Student: The target is macrophage migration inhibitory factor (MIF) from Bacillota: MPICQLKTNYPMDAAAREALLLDTATTAAELLNKPLAAVMAMLDPCDMRMNGTDDTVFFAEFRYVLPPEFSKEKQAFLDRFADRMLALFRQHTGVDPHRIYMQFTEMARESAWKYTGKD

The starting binder is a nanobody, numbered sequentially: EVQLVESGGGVVQPGGSLRLSCAASGFTFSDYPMYWYRQAAGIERELIAYINIYGATLYVDSVKGRFTISRDNSENTMYLQMNSLRAEDTGLYYCARVRTDEPPINKRRLGNPHWGQGTLVTVSS

Predicted structure:
Amino acid sequence: MPICQLKTNYPMDAAAREALLLDTATTAAELLNKPLAAVMAMLDPCDMRMNGTDDTVFFAEFRYVLPPEFSKEKQAFLDRFADRMLALFRQHTGVDPHRIYMQFTEMARESAWKYTGKD
Amino acid sequence: EVQLVESGGGVVQPGGSLRLSCAASGFTFSDYPMYWYRQAAGIERELIAYINIYGATLYVDSVKGRFTISRDNSENTMYLQMNSLRAEDTGLYYCARVRTDEPPINKRRLGNPHWGQGTLVTVSS
């Protein structure tokens, strides 16, 4: 049930947006040991400012249930997550690393609803 | 030094098939997503296919269902299988890797990609 919400002011055509979303979803699935089908990624182009300028910025929020195998090494896991996403966001937008913010929002399993009905 | 060498182009009849290769050297191939572009005469290069480091793929609508991009990280090689070729597929085909040697400070895009020399595909009856 990983959820990736991306915001940037970098202009992209449709093909570039699809590539960013694909890479975000596949990277999150790999890092969290989840099937790609379980990942939801979204991209919100929007007006953004940082330090008084509209130079490229990138904000990402990742909502996830922490895999149990990382519970004792959470900071190291999040550092790897951020490193992989940093490389990906730079590959797609050229954004300055100092203009990237990421928020990691851990969900309790009971707070992460999904439909489980068969029909 | 990053080197990309395309091969496999040629002349083929409409409905035919070709398999293009992109041999990569001078970098850790498995760390980079890879692109195929094509350029018809008098037109800007257009992206046609993309493959990320996990093997997930994207295609532009005009080639979906006909072209298949793939990669073999153990051979440092990317491929483009082109089936059901049409006259409008005629052009020079390039593989590409992003260039990341300049960190941007404003609304800059990535620098120019690393390109190969291209391989010519001609679809004619």

How does it sit?

Tutor: Every structure and binding outcome here is computed, not measured in an assay. CDR2 lies along a target helix, where binder Y50 and N52 hydrogen-bond to target D23, and binder A56 and L58 rest against target L22. Binder P33 in CDR1 touches target Q91 on another helix, while CDR3 reaches the target's loops.

Student: Round 1 makes four binder replacements: P to R at position 33, Y to F at 50, P to S at 104 and N to S at 106. What happens?

Tutor: It ranks far higher and becomes the parent, the design that replacements build on. Where proline met only target Q91, the long, positive R33 also reaches target L88 and forms a salt bridge with target D23. F50 loses the hydrogen bond to D23 but touches target H92. Both serines lack steady contacts, and the pose shifts. The salt bridge plausibly helps, though nothing is isolated.

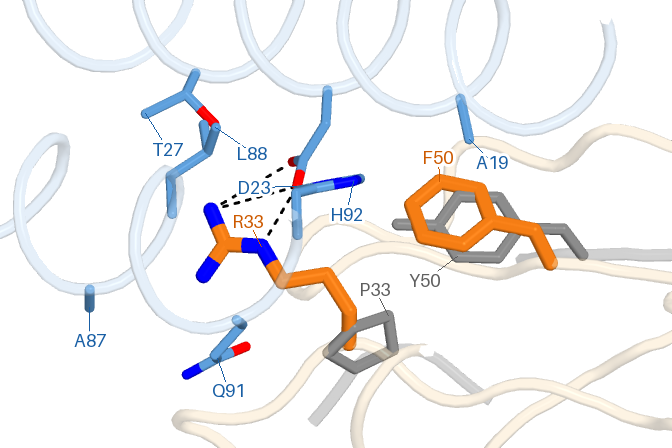
P to R at position 33 and Y to F at 50 (old gray, new orange), with target D23, Q91 and H92 (blue). The close-ups each come from a single predicted structure, whose polar contacts are dashed; the discussion ignores those that don't recur across predictions.

Student: Round 2 tries R to P at position 33 and A to E at 56.

Tutor: Computed binding goes down sharply, with no reliable pose. Proline cannot keep the salt bridge, and glutamate brings charge beside target L22; either could be responsible.

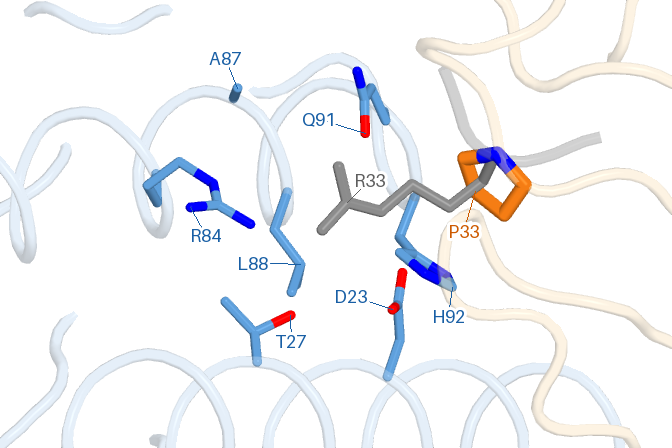
R to P at position 33, near target D23 and Q91.

Student: And round 3, with D to S at position 31, R to L at 99, P to W at 103 and L to D at 110?

Tutor: It scores far below the parent, and its placement is uncertain. Binder D31 had a backbone hydrogen bond to target Q91, binder R99 touched target A16, and the others only grazed MIF. These contacts single out no cause.

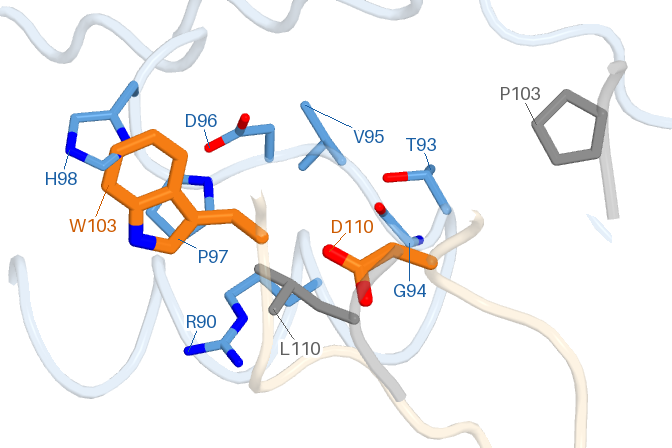
L to D at position 110 and P to W at 103, overlaid on the parent's pose near target R90 and G94.

Student: Round 4 is just A to L at position 56.

Tutor: That ranks far lower, without a dependable pose. Alanine sits against target L22 and T26, so leucine probably needs more room than this helix allows.

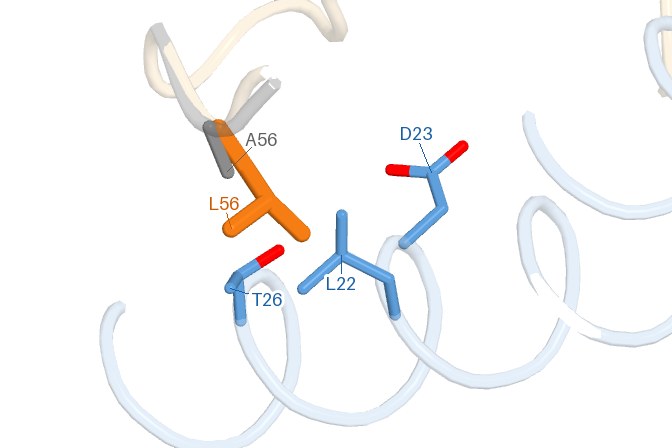
A to L at position 56, overlaid on the parent's pose beside target L22 and T26.

Student: What about P to F at position 103 in round 5?

Tutor: It scores far below the parent, with no clear placement. Proline only brushed target Y10, so contacts explain little; its rigid ring may shape CDR3.

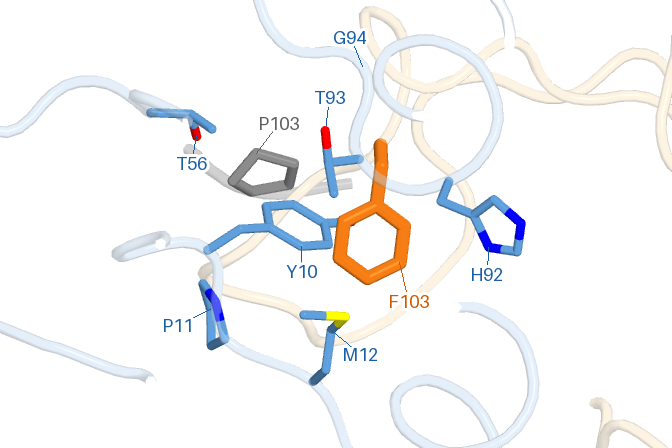
P to F at position 103, overlaid on the parent's pose near target Y10.

Student: Round 6 combines Y to H at position 32, R to Y at 33, Y to R at 54 and L to W at 110.

Tutor: Computed binding goes far down, and no convincing pose emerges. The charge facing target D23 is gone, and arginine replaces a tyrosine that hydrogen-bonded to target R84, possibly setting like charges together.

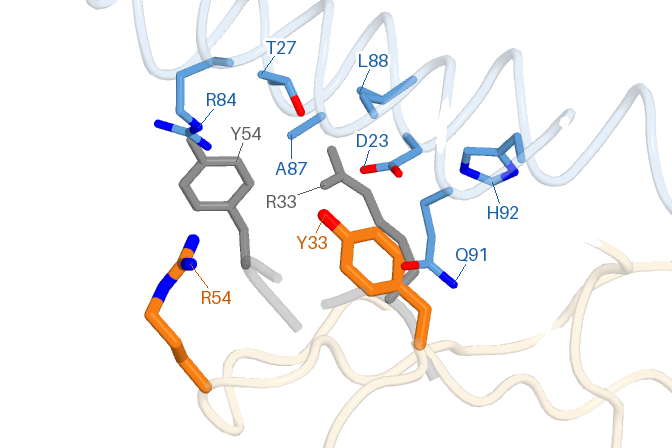
R to Y at position 33 and Y to R at 54, with target D23 and R84.

Student: Round 7 has L to M at position 58 and D to Y at 101.

Tutor: The pair ranks far lower and cannot be placed reliably. Binder L58 lay against target E18 and L22, while binder D101 had no stable contact. Altered packing or loop shape might explain it.

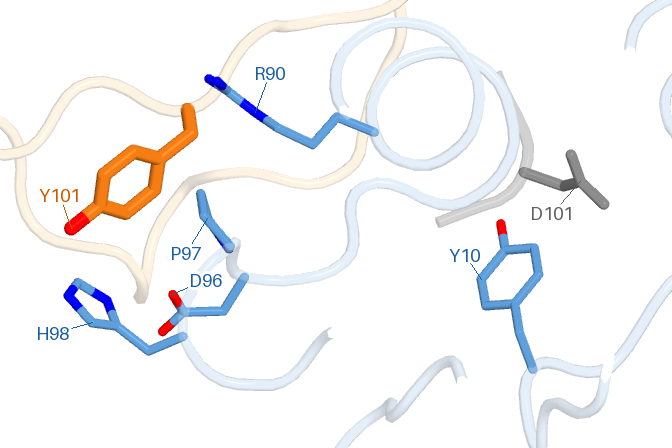
D to Y at position 101, overlaid on the parent's pose with target R90 and D96.

Student: How about round 8: Y to H at position 35, N to T at 52, A to T at 56 and R to K at 99?

Tutor: It scores far below the parent, leaving the pose unresolved. Binder N52 hydrogen-bonded to target D23 and T26. Shorter, branched threonine may miss those partners, and may also crowd position 56.

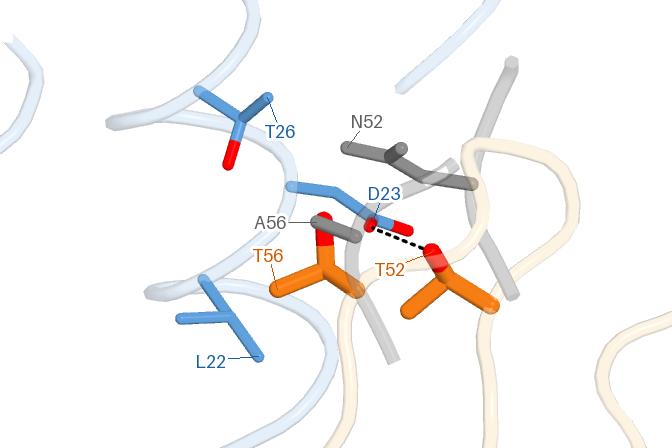
N to T at position 52 and A to T at 56, beside target D23 and T26.

Student: Round 9 brings Y to F at position 32 and R to K at 33.

Tutor: Computed binding goes down steeply, with no trustworthy pose. Both original residues touched target Q91. Lysine keeps the charge but lacks arginine's reach and flat hydrogen-bonding group, though the missing tyrosine hydroxyl could also matter.

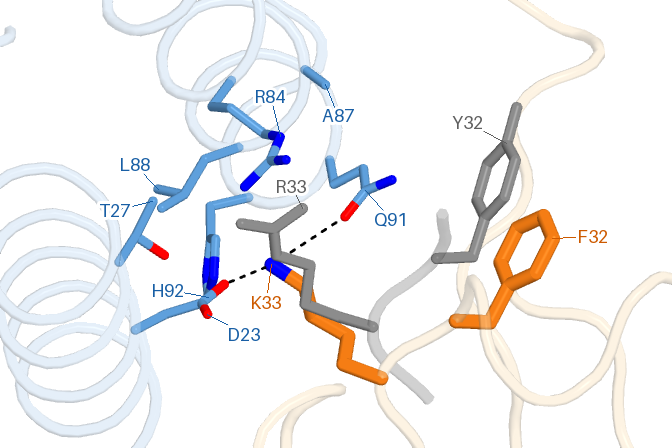
R to K at position 33 and Y to F at 32, near target D23 and Q91.

Student: Round 10 takes Y to N at position 32, T to I at 57, V to D at 98 and E to V at 102.

Tutor: This ranks far lower and has no settled placement. It removes the aromatic ring against target Q91 and adds charge nearby. The other three original residues made only glancing contacts, so the cause remains unclear.

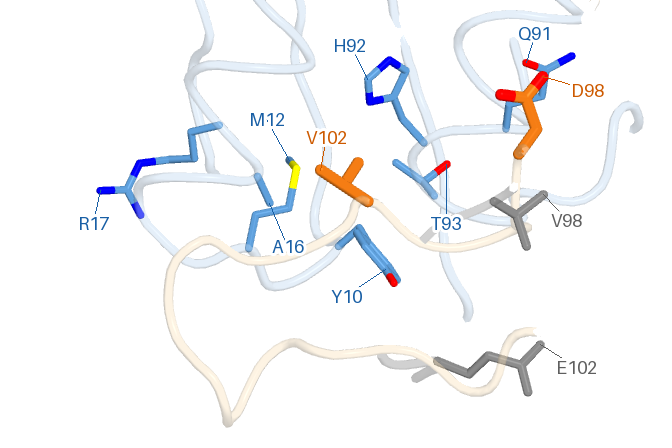
E to V at position 102 and V to D at 98, overlaid on the parent's pose near target Y10 and Q91.

Student: What does R to H at position 33 do in round 11?

Tutor: Alone, it sends computed binding far down, leaving no credible pose. Histidine is shorter and mostly neutral, so it probably cannot pair with target D23 while spanning target L88 and Q91.

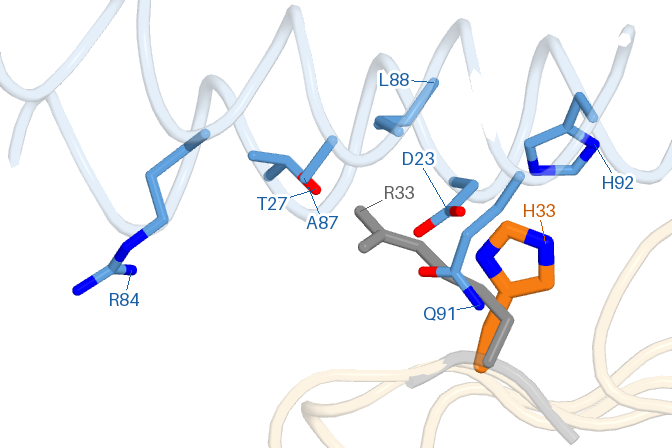
R to H at position 33, with target D23, L88 and Q91.

Student: Round 12 changes I to T at position 105.

Tutor: It ranks higher and becomes the parent. Isoleucine had no steady contact, and threonine merely skims target D55. However, the pose shifts: binder V98 settles against target Q91, and binder T100 and S104 gain hydrogen bonds involving backbone with target R90 and T93, respectively. Binder R99 leaves target A16. The benefit seems indirect.

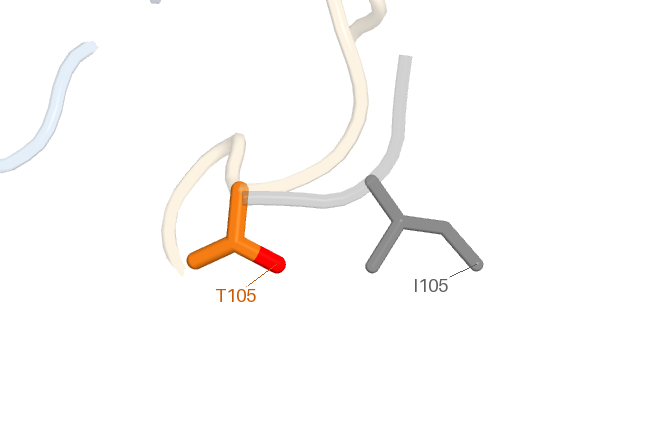
I to T at position 105, with the old binder overlaid on the new pose.

Student: Round 13 pairs R to N at position 108 with P to L at 113.

Tutor: Computed binding goes up, and both carry forward. Position 108 stays marginal near target Y10, and 113 has no lasting contact. Elsewhere, binder R33 gains a hydrogen bond to target T27, and binder V98 and K107 meet target H92 and P11, although the bond to target T93 disappears. CDR3 may simply sit better.

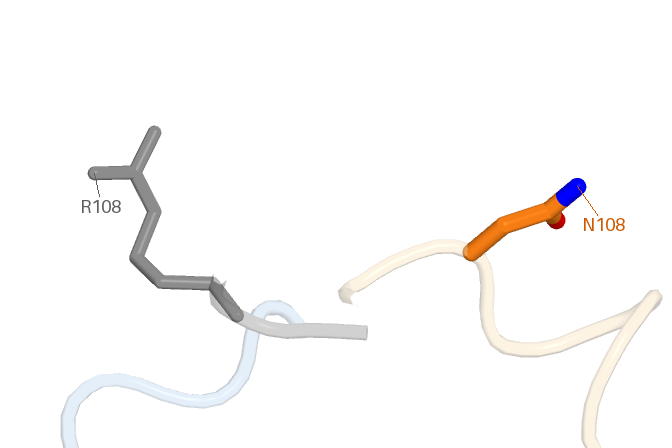
R to N at position 108, with the old binder overlaid on the new pose.

Student: Round 14 restores two starting residues: R to P at position 33 and F to Y at 50.

Tutor: It scores far below the new parent, with no reliable pose. Losing arginine's links to target D23 and T27 is a likely cause, though tyrosine may contribute.

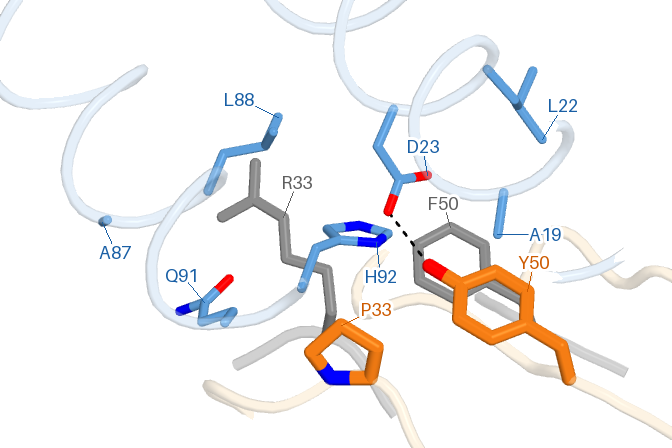
R to P at position 33 and F to Y at 50, near target D23 and H92.

Student: And round 15, with F to Y at position 50, A to I at 56, P to T at 103 and R to P at 109?

Tutor: It ranks far lower, even though Y50 adds hydrogen bonds to target D23 and H92. I56 and T103 keep their predecessors' partners, but P109 loses target A16 and the bond to H92's backbone, and binder R33 loses target T27. Those losses, or bulk at 56, may outweigh the new bonds.

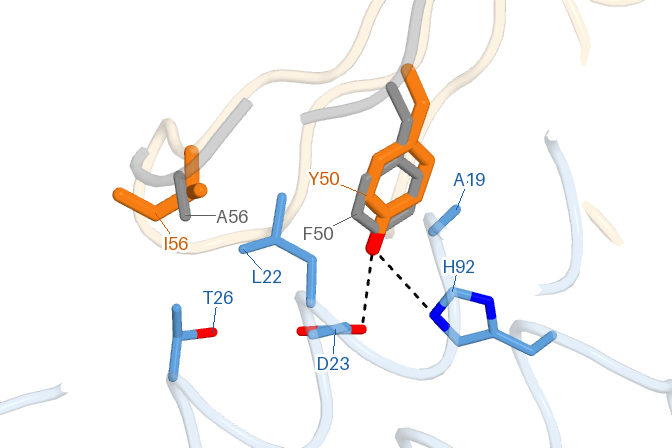
F to Y at position 50 and A to I at 56, beside target L22, D23 and H92.

Student: Round 16 tests K to I at position 107 and R to V at 109.

Tutor: Computed binding goes down. Lysine lay across target N9, P11, D55 and T56 and bonded to target D54's backbone; isoleucine holds none of these. Valine keeps target Y10 but loses the H92 bond. New contacts from binder S104 and S106 apparently cannot compensate.

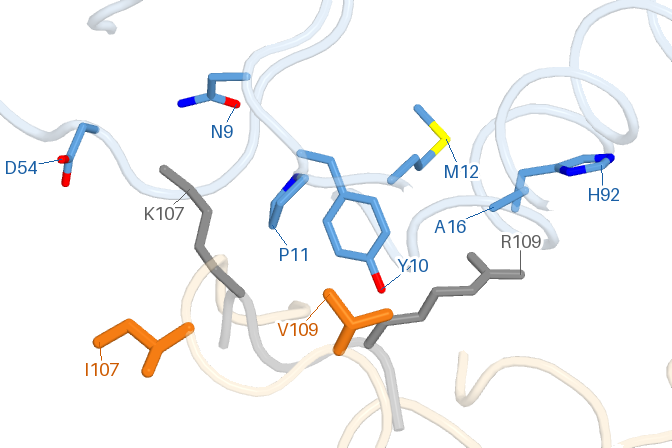
K to I at position 107 and R to V at 109, with target Y10, P11 and D54.

Student: What about R to M at position 33 in round 17?

Tutor: It scores far below the parent. Methionine retains the backbone hydrogen bond to target Q91 but loses the links to target D23, T27 and L88. A long, uncharged chain appears insufficient.

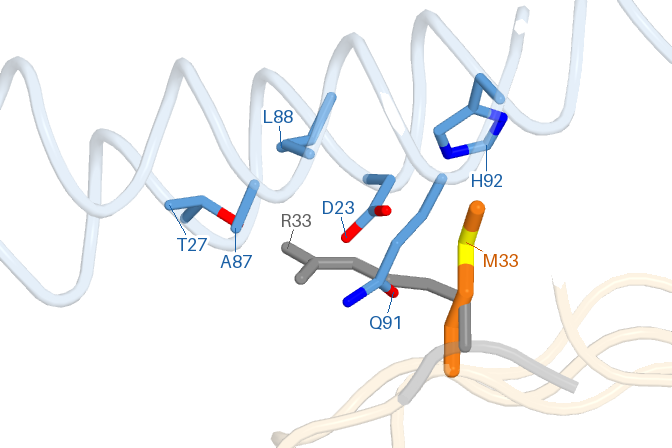
R to M at position 33, near target D23, T27 and Q91.

Student: Which design ranks highest overall?

Tutor: The one from round 13, far above the start, carrying R33, F50, S104, T105, S106, N108 and L113: EVQLVESGGGVVQPGGSLRLSCAASGFTFSDYRMYWYRQAAGIERELIAFINIYGATLYVDSVKGRFTISRDNSENTMYLQMNSLRAEDTGLYYCARVRTDEPSTSKNRLGNLHWGQGTLVTVSS

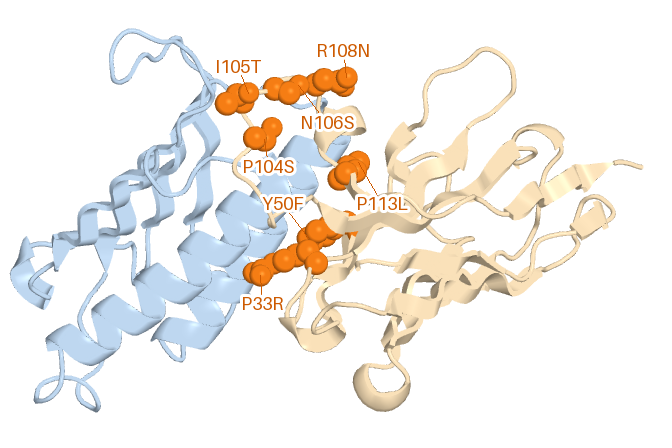
The final complex, target pale blue and binder pale orange, with side chains that differ from the start as orange spheres.

Student: So what does this target want from a binder?

Tutor: The predictions most clearly favor arginine at binder position 33, joining target D23 and T27 on one helix to L88 and Q91 on another. They also favor small alanine at 56, proline at 103, and threonine over isoleucine at 105. With less certainty, because those replacements came in groups, they favor aromatic rings at 32, 50 and 54, asparagine's hydrogen bonds at 52, and long, positive side chains at 107 and 109 that reach the target's backbone. They disfavor shortening or neutralizing 33, adding bulk at 56 or 103, and trading those long CDR3 side chains for short hydrophobic ones.